Researcher: A tryptophan in a loop near the chain's end stands out in this site, which is mostly strands. The target is a bacterial YbjN domain-containing protein, and the binder is a nanobody, numbered sequentially along its chain.

Target: MTISAKAFCLLAGLLFGLPAQAWEIGEFRNGMSRSEVQQALKTWNFDQTMPVGNDGLFAYDLPGNPTGRRFLFTFCNDKLVAFDQEIEPDFRHFVTIASNYSNLYGNPLKVIPYTSVVASGEKNLLAMFWRKGSDYLGLKYVLYANSEQLSMTVQVGNNCWQAPR

Starting nanobody: QVQLVESGGGLVQAGDSLRLSCAASGRDFYLDDMGWFRQAPGKERERVASINWRNGKTDYADSVKGRFTISRDNAKRTLYLQMNTLKPEDTAVYYCAADQYGKGLYWGQGTQVTVSS

Folding the sequences together gives this model.
Amino acid sequence: MTISAKAFCLLAGLLFGLPAQAWEIGEFRNGMSRSEVQQALKTWNFDQTMPVGNDGLFAYDLPGNPTGRRFLFTFCNDKLVAFDQEIEPDFRHFVTIASNYSNLYGNPLKVIPYTSVVASGEKNLLAMFWRKGSDYLGLKYVLYANSEQLSMTVQVGNNCWQAPR
Amino acid sequence: QVQLVESGGGLVQAGDSLRLSCAASGRDFYLDDMGWFRQAPGKERERVASINWRNGKTDYADSVKGRFTISRDNAKRTLYLQMNTLKPEDTAVYYCAADQYGKGLYWGQGTQVTVSS
Repeated sequence: MTISAKAFCLLAGLLFGLPAQAWEIGEFRNGMSRSEVQQALKTWNFDQTMPVGNDGLFAYDLPGNPTGRRFLFTFCNDKLVAFDQEIEPDFRHFVTIASNYSNLYGNPLKVIPYTSVVASGEKNLLAMFWRKGSDYLGLKYVLYANSEQLSMTVQVGNNCWQAPR
Repeated sequence: QVQLVESGGGLVQAGDSLRLSCAASGRDFYLDDMGWFRQAPGKERERVASINWRNGKTDYADSVKGRFTISRDNAKRTLYLQMNTLKPEDTAVYYCAADQYGKGLYWGQGTQVTVSS
């Protein structure tokens, strides 16, 4: 069966014209520039925003703000490639999210149990990662001597660092 | 990989102040915790001060509370230790350390602080 020249061009255009599916959370999406992220952040009314090196932007609410948001945006060559958020540290939340991700996306690609002693004392961590299309989803629970953190990440492969696989 | 370079050490007299710097460079952006450790000759390396990268929460060893202040400049990826009211027992090599996301602690080469009485 011979494909016509017009059908071949349309098929080739379809293959080249469609972007790969990548992560989006609210109005933040893979590929945004730093300035686009900063503009989008204006409508969120975070208590503070601050740069983190040349490659990151941290937006957060201070203690006492009931929304309690803590967002980290990470860029590779001025393109947003990763988003990280803290959520309420609770073991039930951790298990529930991990179970939901496993049901939706299959077994985790990688599980990282980790212990160390940092300046604040003992640190114990469990991180889990899944693949969703072109995206890598991460879930990380950290137990410090006197506190705990739970965070969720989404990222795409990029030329600045190796995504967890 | 993150590289850590300390500077600002030296020989000072008791009661003096010093400010140490630790410049972080490299591709890995996800630093969980950074901090300062020190090691005096013949002693174990001990914790001095830490800062959580995400929320900026600080913690200090009891021996330095009220005299030392850890801070950072996020734009420059630089960690600081302001050491006030220095004592001879603060004499040590001071190390910057970073705990990278399950990869273990990464250490700088250290900077000597010597406090004479």

Modeller: Every structure and outcome here is a computed prediction, with nothing measured in a lab. Each round edits the parent, the best nanobody so far.

Researcher: What happens with Phe29→Ile, Tyr30→Gly, Tyr101→Asn and Gly104→Thr?

Modeller: In CDR1, Phe29 has no steady partner and Tyr30 rests on target Trp161. In CDR3, Tyr101 lies against target Phe129 and Lys140, and Gly104's backbone hydrogen-bonds to target Tyr114. The modelled interaction gets much weaker, with no reliable pose. Lost aromatic packing may contribute, but no edit is isolated.

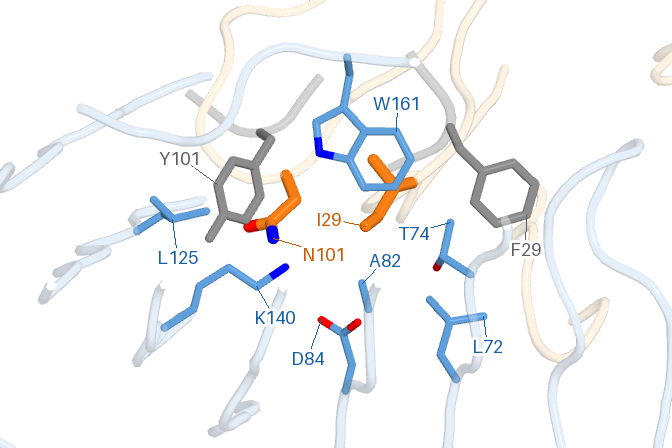
Tyr101→Asn and Phe29→Ile near target Lys140 and Trp161, with old side chains gray, new ones orange and target residues blue. Each close-up shows one of several predicted models, with close polar atoms joined by dashes; only those that persist from model to model count as bonds in the text.

Researcher: And Asp59→Glu with Gly102→Ser?

Modeller: Asp59 in CDR2 touches target Ser120, while Gly102 in CDR3 grazes target Ile112 and Tyr114. The pair is expected to hurt. The nanobody's placement becomes uncertain, leaving the cause unclear.

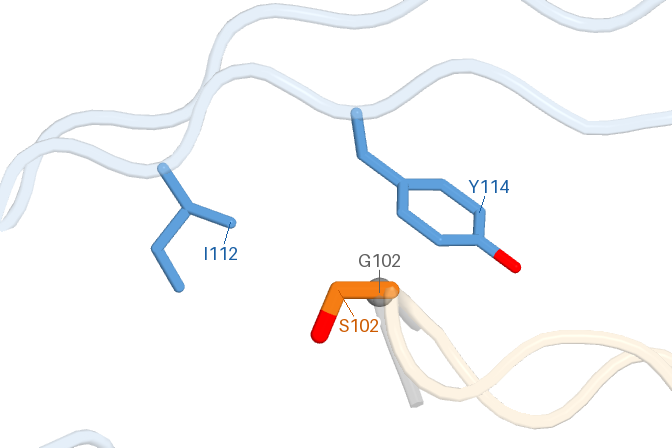
Gly102→Ser beside target Ile112 and Tyr114.

Researcher: What about Asn52→Pro?

Modeller: This CDR2 asparagine brushes target Tyr144 and Gln149. The edit is strongly disfavored by the calculation, and no dependable pose emerges. Proline removes a backbone hydrogen-bond donor and restricts the chain, so it may distort the loop.

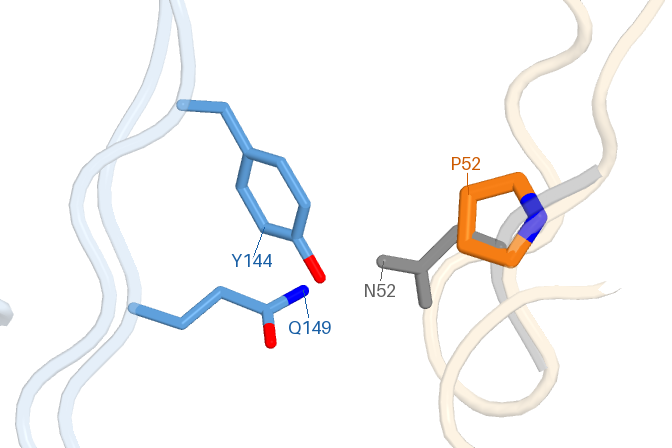
Asn52→Pro laid onto the parent's pose, near target Tyr144 and Gln149.

Researcher: How does Asp99→Trp fare?

Modeller: Asp99 in CDR3 hydrogen-bonds to target Tyr114 and Ser116, touches target Val118 and forms a salt bridge with target Lys123. Replacing it is expected to hurt badly. No convincing complex is predicted, probably because a bulky, neutral ring cannot replace that polar network.

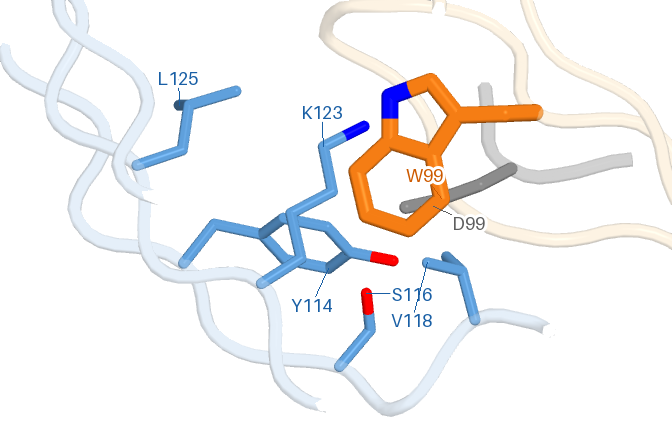
Asp99→Trp laid onto the parent's pose, among target Tyr114, Ser116 and Lys123.

Researcher: Take Tyr30→Met, Trp53→Met, Arg54→Glu and Gly102→Phe together.

Modeller: Tyr30 and Gly102 sit as before. In CDR2, Trp53 skims target Val52 and Arg54 pairs with target Asp84. The calculation strongly disfavors the set and settles on no pose. An acid facing target Asp84 could be repelled, though any of these edits may matter.

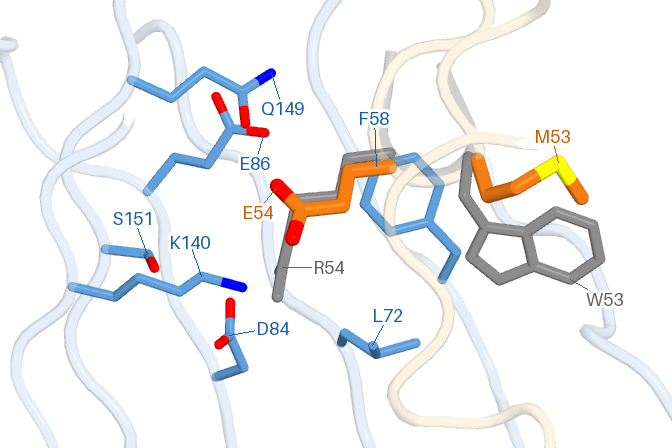
Arg54→Glu and Trp53→Met laid onto the parent's pose, near target Phe58, Asp84 and Glu86.

Researcher: And Gly102→Pro?

Modeller: The glycine only grazes target Ile112 and Tyr114. The modelled interaction gets stronger, making this the parent. Proline adds a faint contact with target Arg165. Elsewhere, binder Trp53 settles against target Met50 and Phe58, while binder Asp32 loses its salt bridges. Proline may stiffen CDR3 in a useful shape.

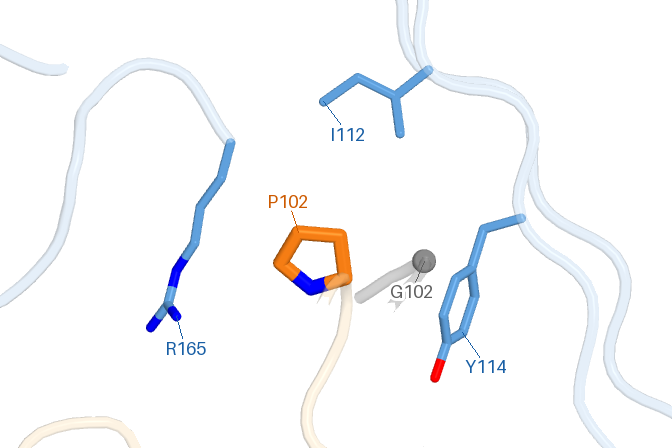
Gly102→Pro near target Ile112, Tyr114 and Arg165.

Researcher: What does Gly35→Lys do?

Modeller: Gly35, at the end of CDR1, lightly touches target Ala119. The edit is expected to hurt greatly. Lysine hydrogen-bonds to target Ser116 and the backbone of target Val117, but the pose shifts and binder Asp33 loses its bond to target Tyr144. There seems to be too little room for a long side chain.

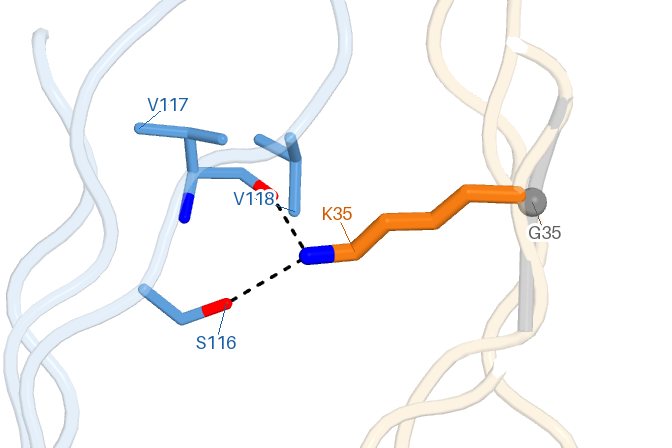
Gly35→Lys by target Ser116, Val117 and Val118, with the parent laid onto the new pose.

Researcher: How about Arg54→Phe?

Modeller: In this parent, Arg54 lies against target Phe58 and pairs with target Glu86. The modelled interaction weakens. Phenylalanine contacts target Phe58 and Leu72, which apparently does not repay the lost salt bridge.

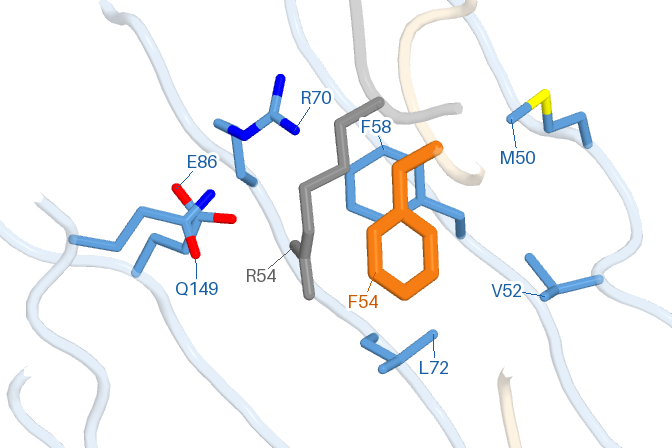
Arg54→Phe among target Phe58, Leu72 and Glu86.

Researcher: What comes of Arg27→Tyr, Asp28→Asn, Ser50→Gly and Lys103→Glu?

Modeller: In CDR1, Arg27 rests on target Cys160, and Asp28 brushes target Cys160 and Arg165. Ser50 in CDR2 meets target Ala119 and Ser120, and Lys103 in CDR3 grazes target Tyr114. The set is favored by the calculation and becomes the parent. Tyr27 lies on target Gly53, Asn28 hydrogen-bonds to target Cys160's backbone, Gly50 keeps only light contact, and Glu103 forms a salt bridge with target Arg165. That charge match plausibly helps, but the credit cannot be divided.

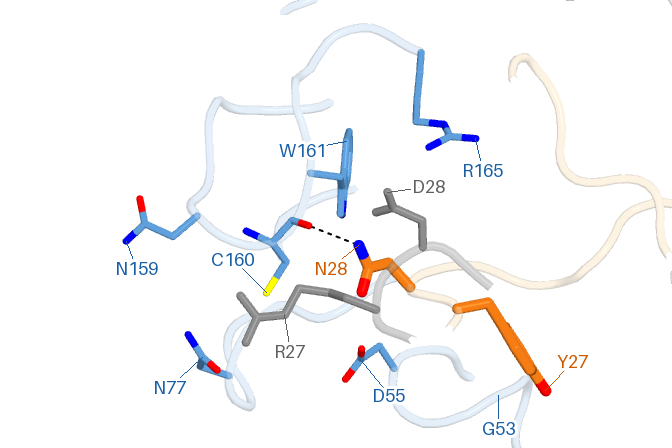
Arg27→Tyr and Asp28→Asn near target Gly53, Cys160 and Arg165.

Researcher: And Asp99→Trp on this parent?

Modeller: Asp99 still engages target Tyr114, Val118 and Lys123. Again the modelled interaction gets far weaker, without a trustworthy pose. The intervening edits apparently leave its polar contacts indispensable.

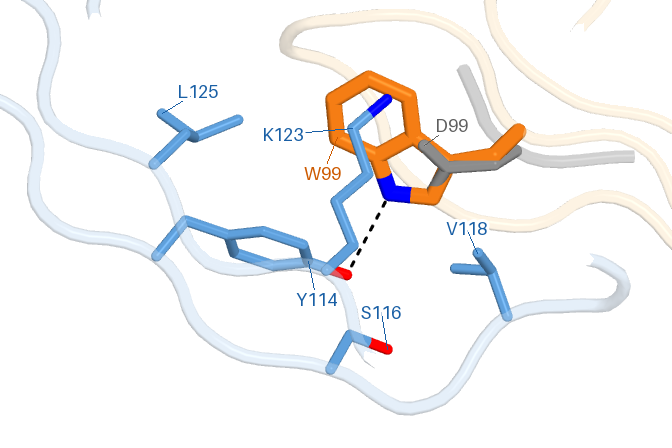
Asp99→Trp beside target Tyr114, Val118 and Lys123.

Researcher: What about Gly35→Ser?

Modeller: Gly35 still just reaches target Ala119. Serine is disfavored by the calculation. It brushes target Val118 and Ala119, while binder Asp33 trades bonds with target Ala119 and Ser120 for target Lys123 and Tyr144. Even a small side chain may disturb this close fit.

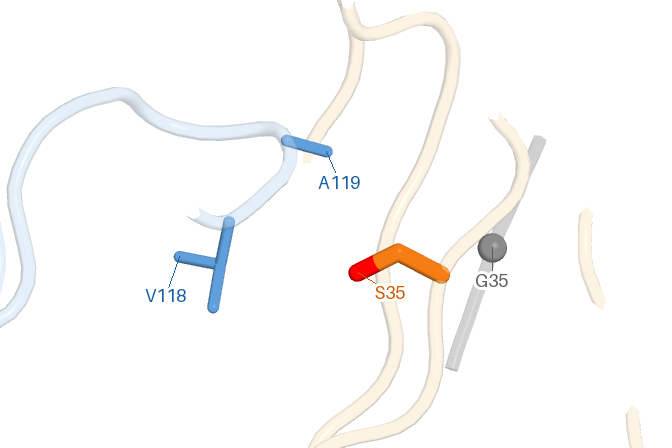
Gly35→Ser next to target Val118 and Ala119.

Researcher: How does Thr58→Arg fare?

Modeller: Thr58 in CDR2 skims target Asn146. The modelled interaction is essentially unchanged, so the parent stays. Binder Arg54 gains a salt bridge with target Asp84, but Arg58 finds no steady partner, suggesting a peripheral position.

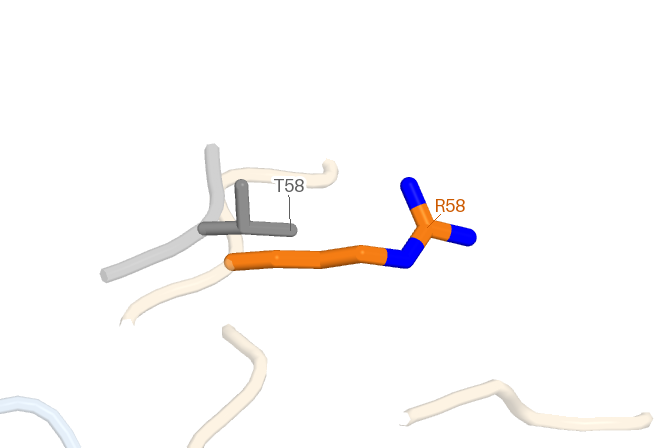
Thr58→Arg, with no target residue close enough to draw.

Researcher: And Tyr30→Leu with Gly50→Tyr?

Modeller: Tyr30 now lies against target Val52 and Leu72, and Gly50 grazes target Ala119 and Ser120. Together the edits are expected to hurt severely. Leu30 makes no steady contact, while Tyr50 presses on target Val118, Ala119 and Ser120. Lost packing, crowding or both could be responsible.

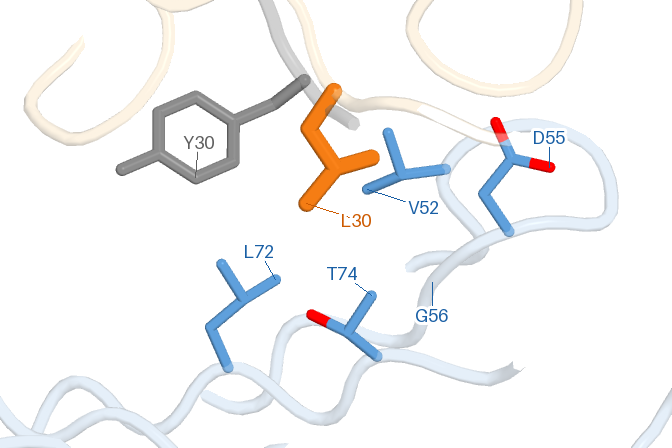
Tyr30→Leu near target Val52 and Leu72.

Researcher: What happens with Phe29→Tyr and Ile51→Arg?

Modeller: Phe29 now rests on target Thr74 and Trp161, and Ile51 in CDR2 brushes target Ser120. The calculation shows little preference, and the parent is kept. Tyr29 retains the same partners and Arg51 has no steady one, which may explain the tie.

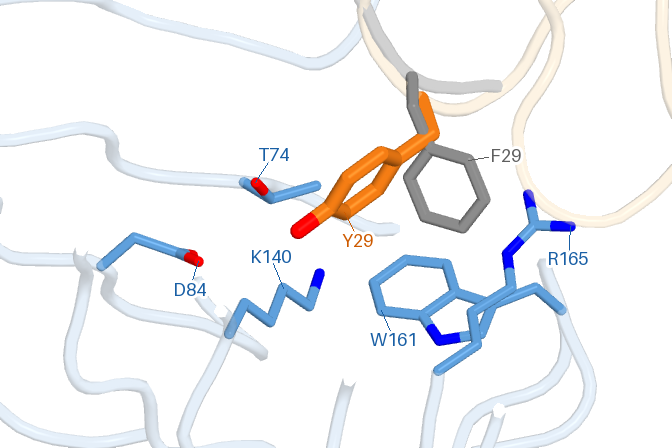
Phe29→Tyr beside target Thr74 and Trp161.

Researcher: And Phe29→Lys with Asn55→Ala?

Modeller: Phe29 sits as just described, while Asn55 in CDR2 lightly touches target Arg70 and Ser147. The modelled interaction strengthens, and both edits carry forward. Lys29 keeps the packing and adds a salt bridge to target Asp84, which also gains a hydrogen bond from binder Tyr30. Ala55 makes only glancing contacts. Lysine's hydrocarbon stem and charged tip seem to suit this spot, although alanine may contribute.

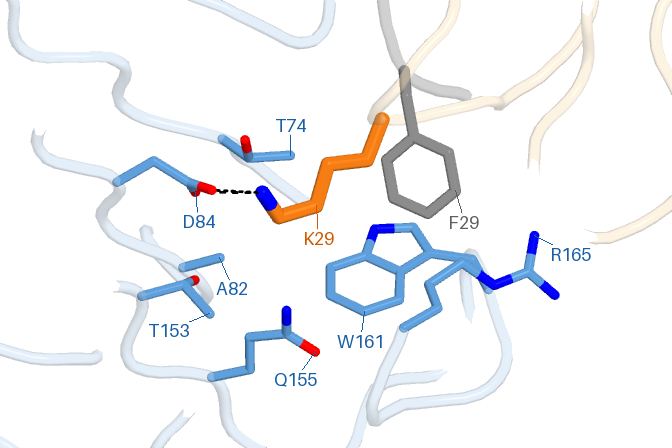
Phe29→Lys among target Thr74, Asp84 and Trp161.

Researcher: What about Gly50→Thr, Ala55→Ile, Asp59→Ser and Gly104→Ala?

Modeller: Gly50 grazes target Ala119 and Ser120, Ala55 skims target Arg70 and Gln149, Asp59 touches target Ser120, and Gly104's backbone bonds to target Tyr114. This round is heavily disfavored by the calculation and yields no reliable pose. Replacing the glycines might crowd the interface or strain the backbone.

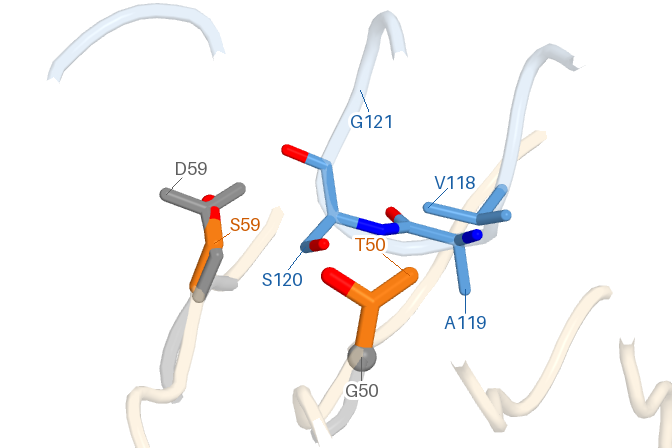
Gly50→Thr and Asp59→Ser laid onto the parent's pose, near target Ala119 and Ser120.

Researcher: And Tyr30→Trp, Asp33→Glu, Gly50→Thr and Glu103→Tyr?

Modeller: Tyr30 hydrogen-bonds to the target's Asp84, Gln155 and Arg165 backbone. Asp33 in CDR1 engages target Val118, Lys123 and Tyr144, Gly50 sits as before, and Glu103 pairs with target Arg165. The modelled interaction becomes much weaker. The pose is uncertain, so disruption of those polar contacts is only a plausible cause.

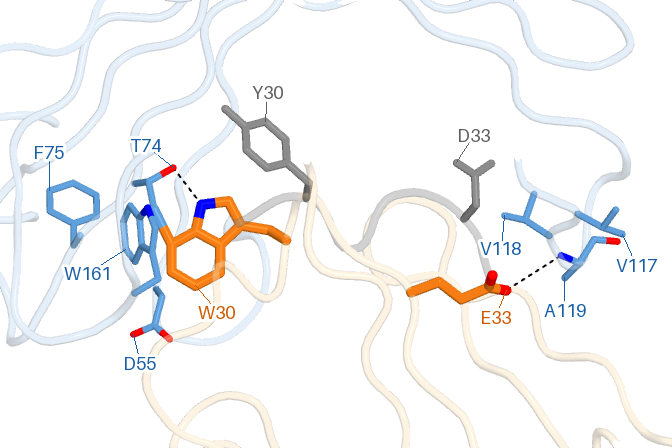
Tyr30→Trp and Asp33→Glu with target Thr74, Val118 and Trp161.

Researcher: Which design comes out best?

Modeller: The one carrying Arg27→Tyr, Asp28→Asn, Phe29→Lys, Ser50→Gly, Asn55→Ala, Gly102→Pro and Lys103→Glu. The calculation strongly favors it over the start and predicts its interface confidently.

Its sequence: QVQLVESGGGLVQAGDSLRLSCAASGYNKYLDDMGWFRQAPGKERERVAGINWRAGKTDYADSVKGRFTISRDNAKRTLYLQMNTLKPEDTAVYYCAADQYPEGLYWGQGTQVTVSS

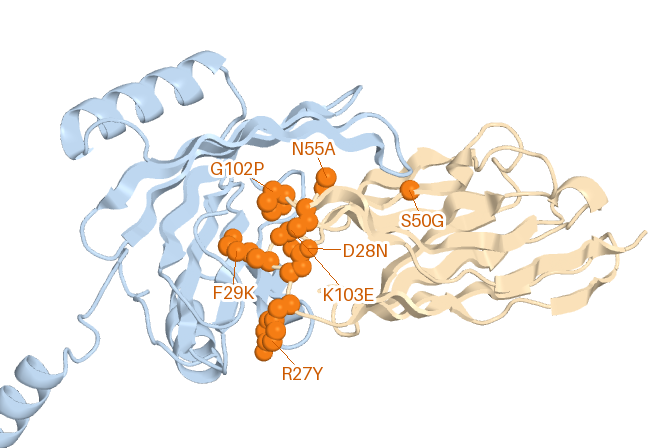
The whole final complex, target pale blue and binder pale orange, with side chains that differ from the start as orange spheres.

Researcher: So what does this target want from a binder?

Modeller: The predictions favor matched charges: binder Asp33 and Asp99 at target Lys123, binder Lys29 at target Asp84, and binder Glu103 at target Arg165. Aromatic residues complete the interface, with Tyr30 bonding to target Asp84 and Gln155, Trp53 covering target Met50, Val52 and Phe58, and Tyr101 against target Ile112, Tyr114 and Leu125.

In the binder, single edits support proline at 102, glycine at 35, and arginine over phenylalanine at 54. They argue against proline at 52 and tryptophan at 99. Combined edits suggest, less firmly, keeping Tyr30 and Gly104 and leaving position 50 small. The predictions generally disfavor added bulk facing target Val118 to Ser120, even when it makes new contacts.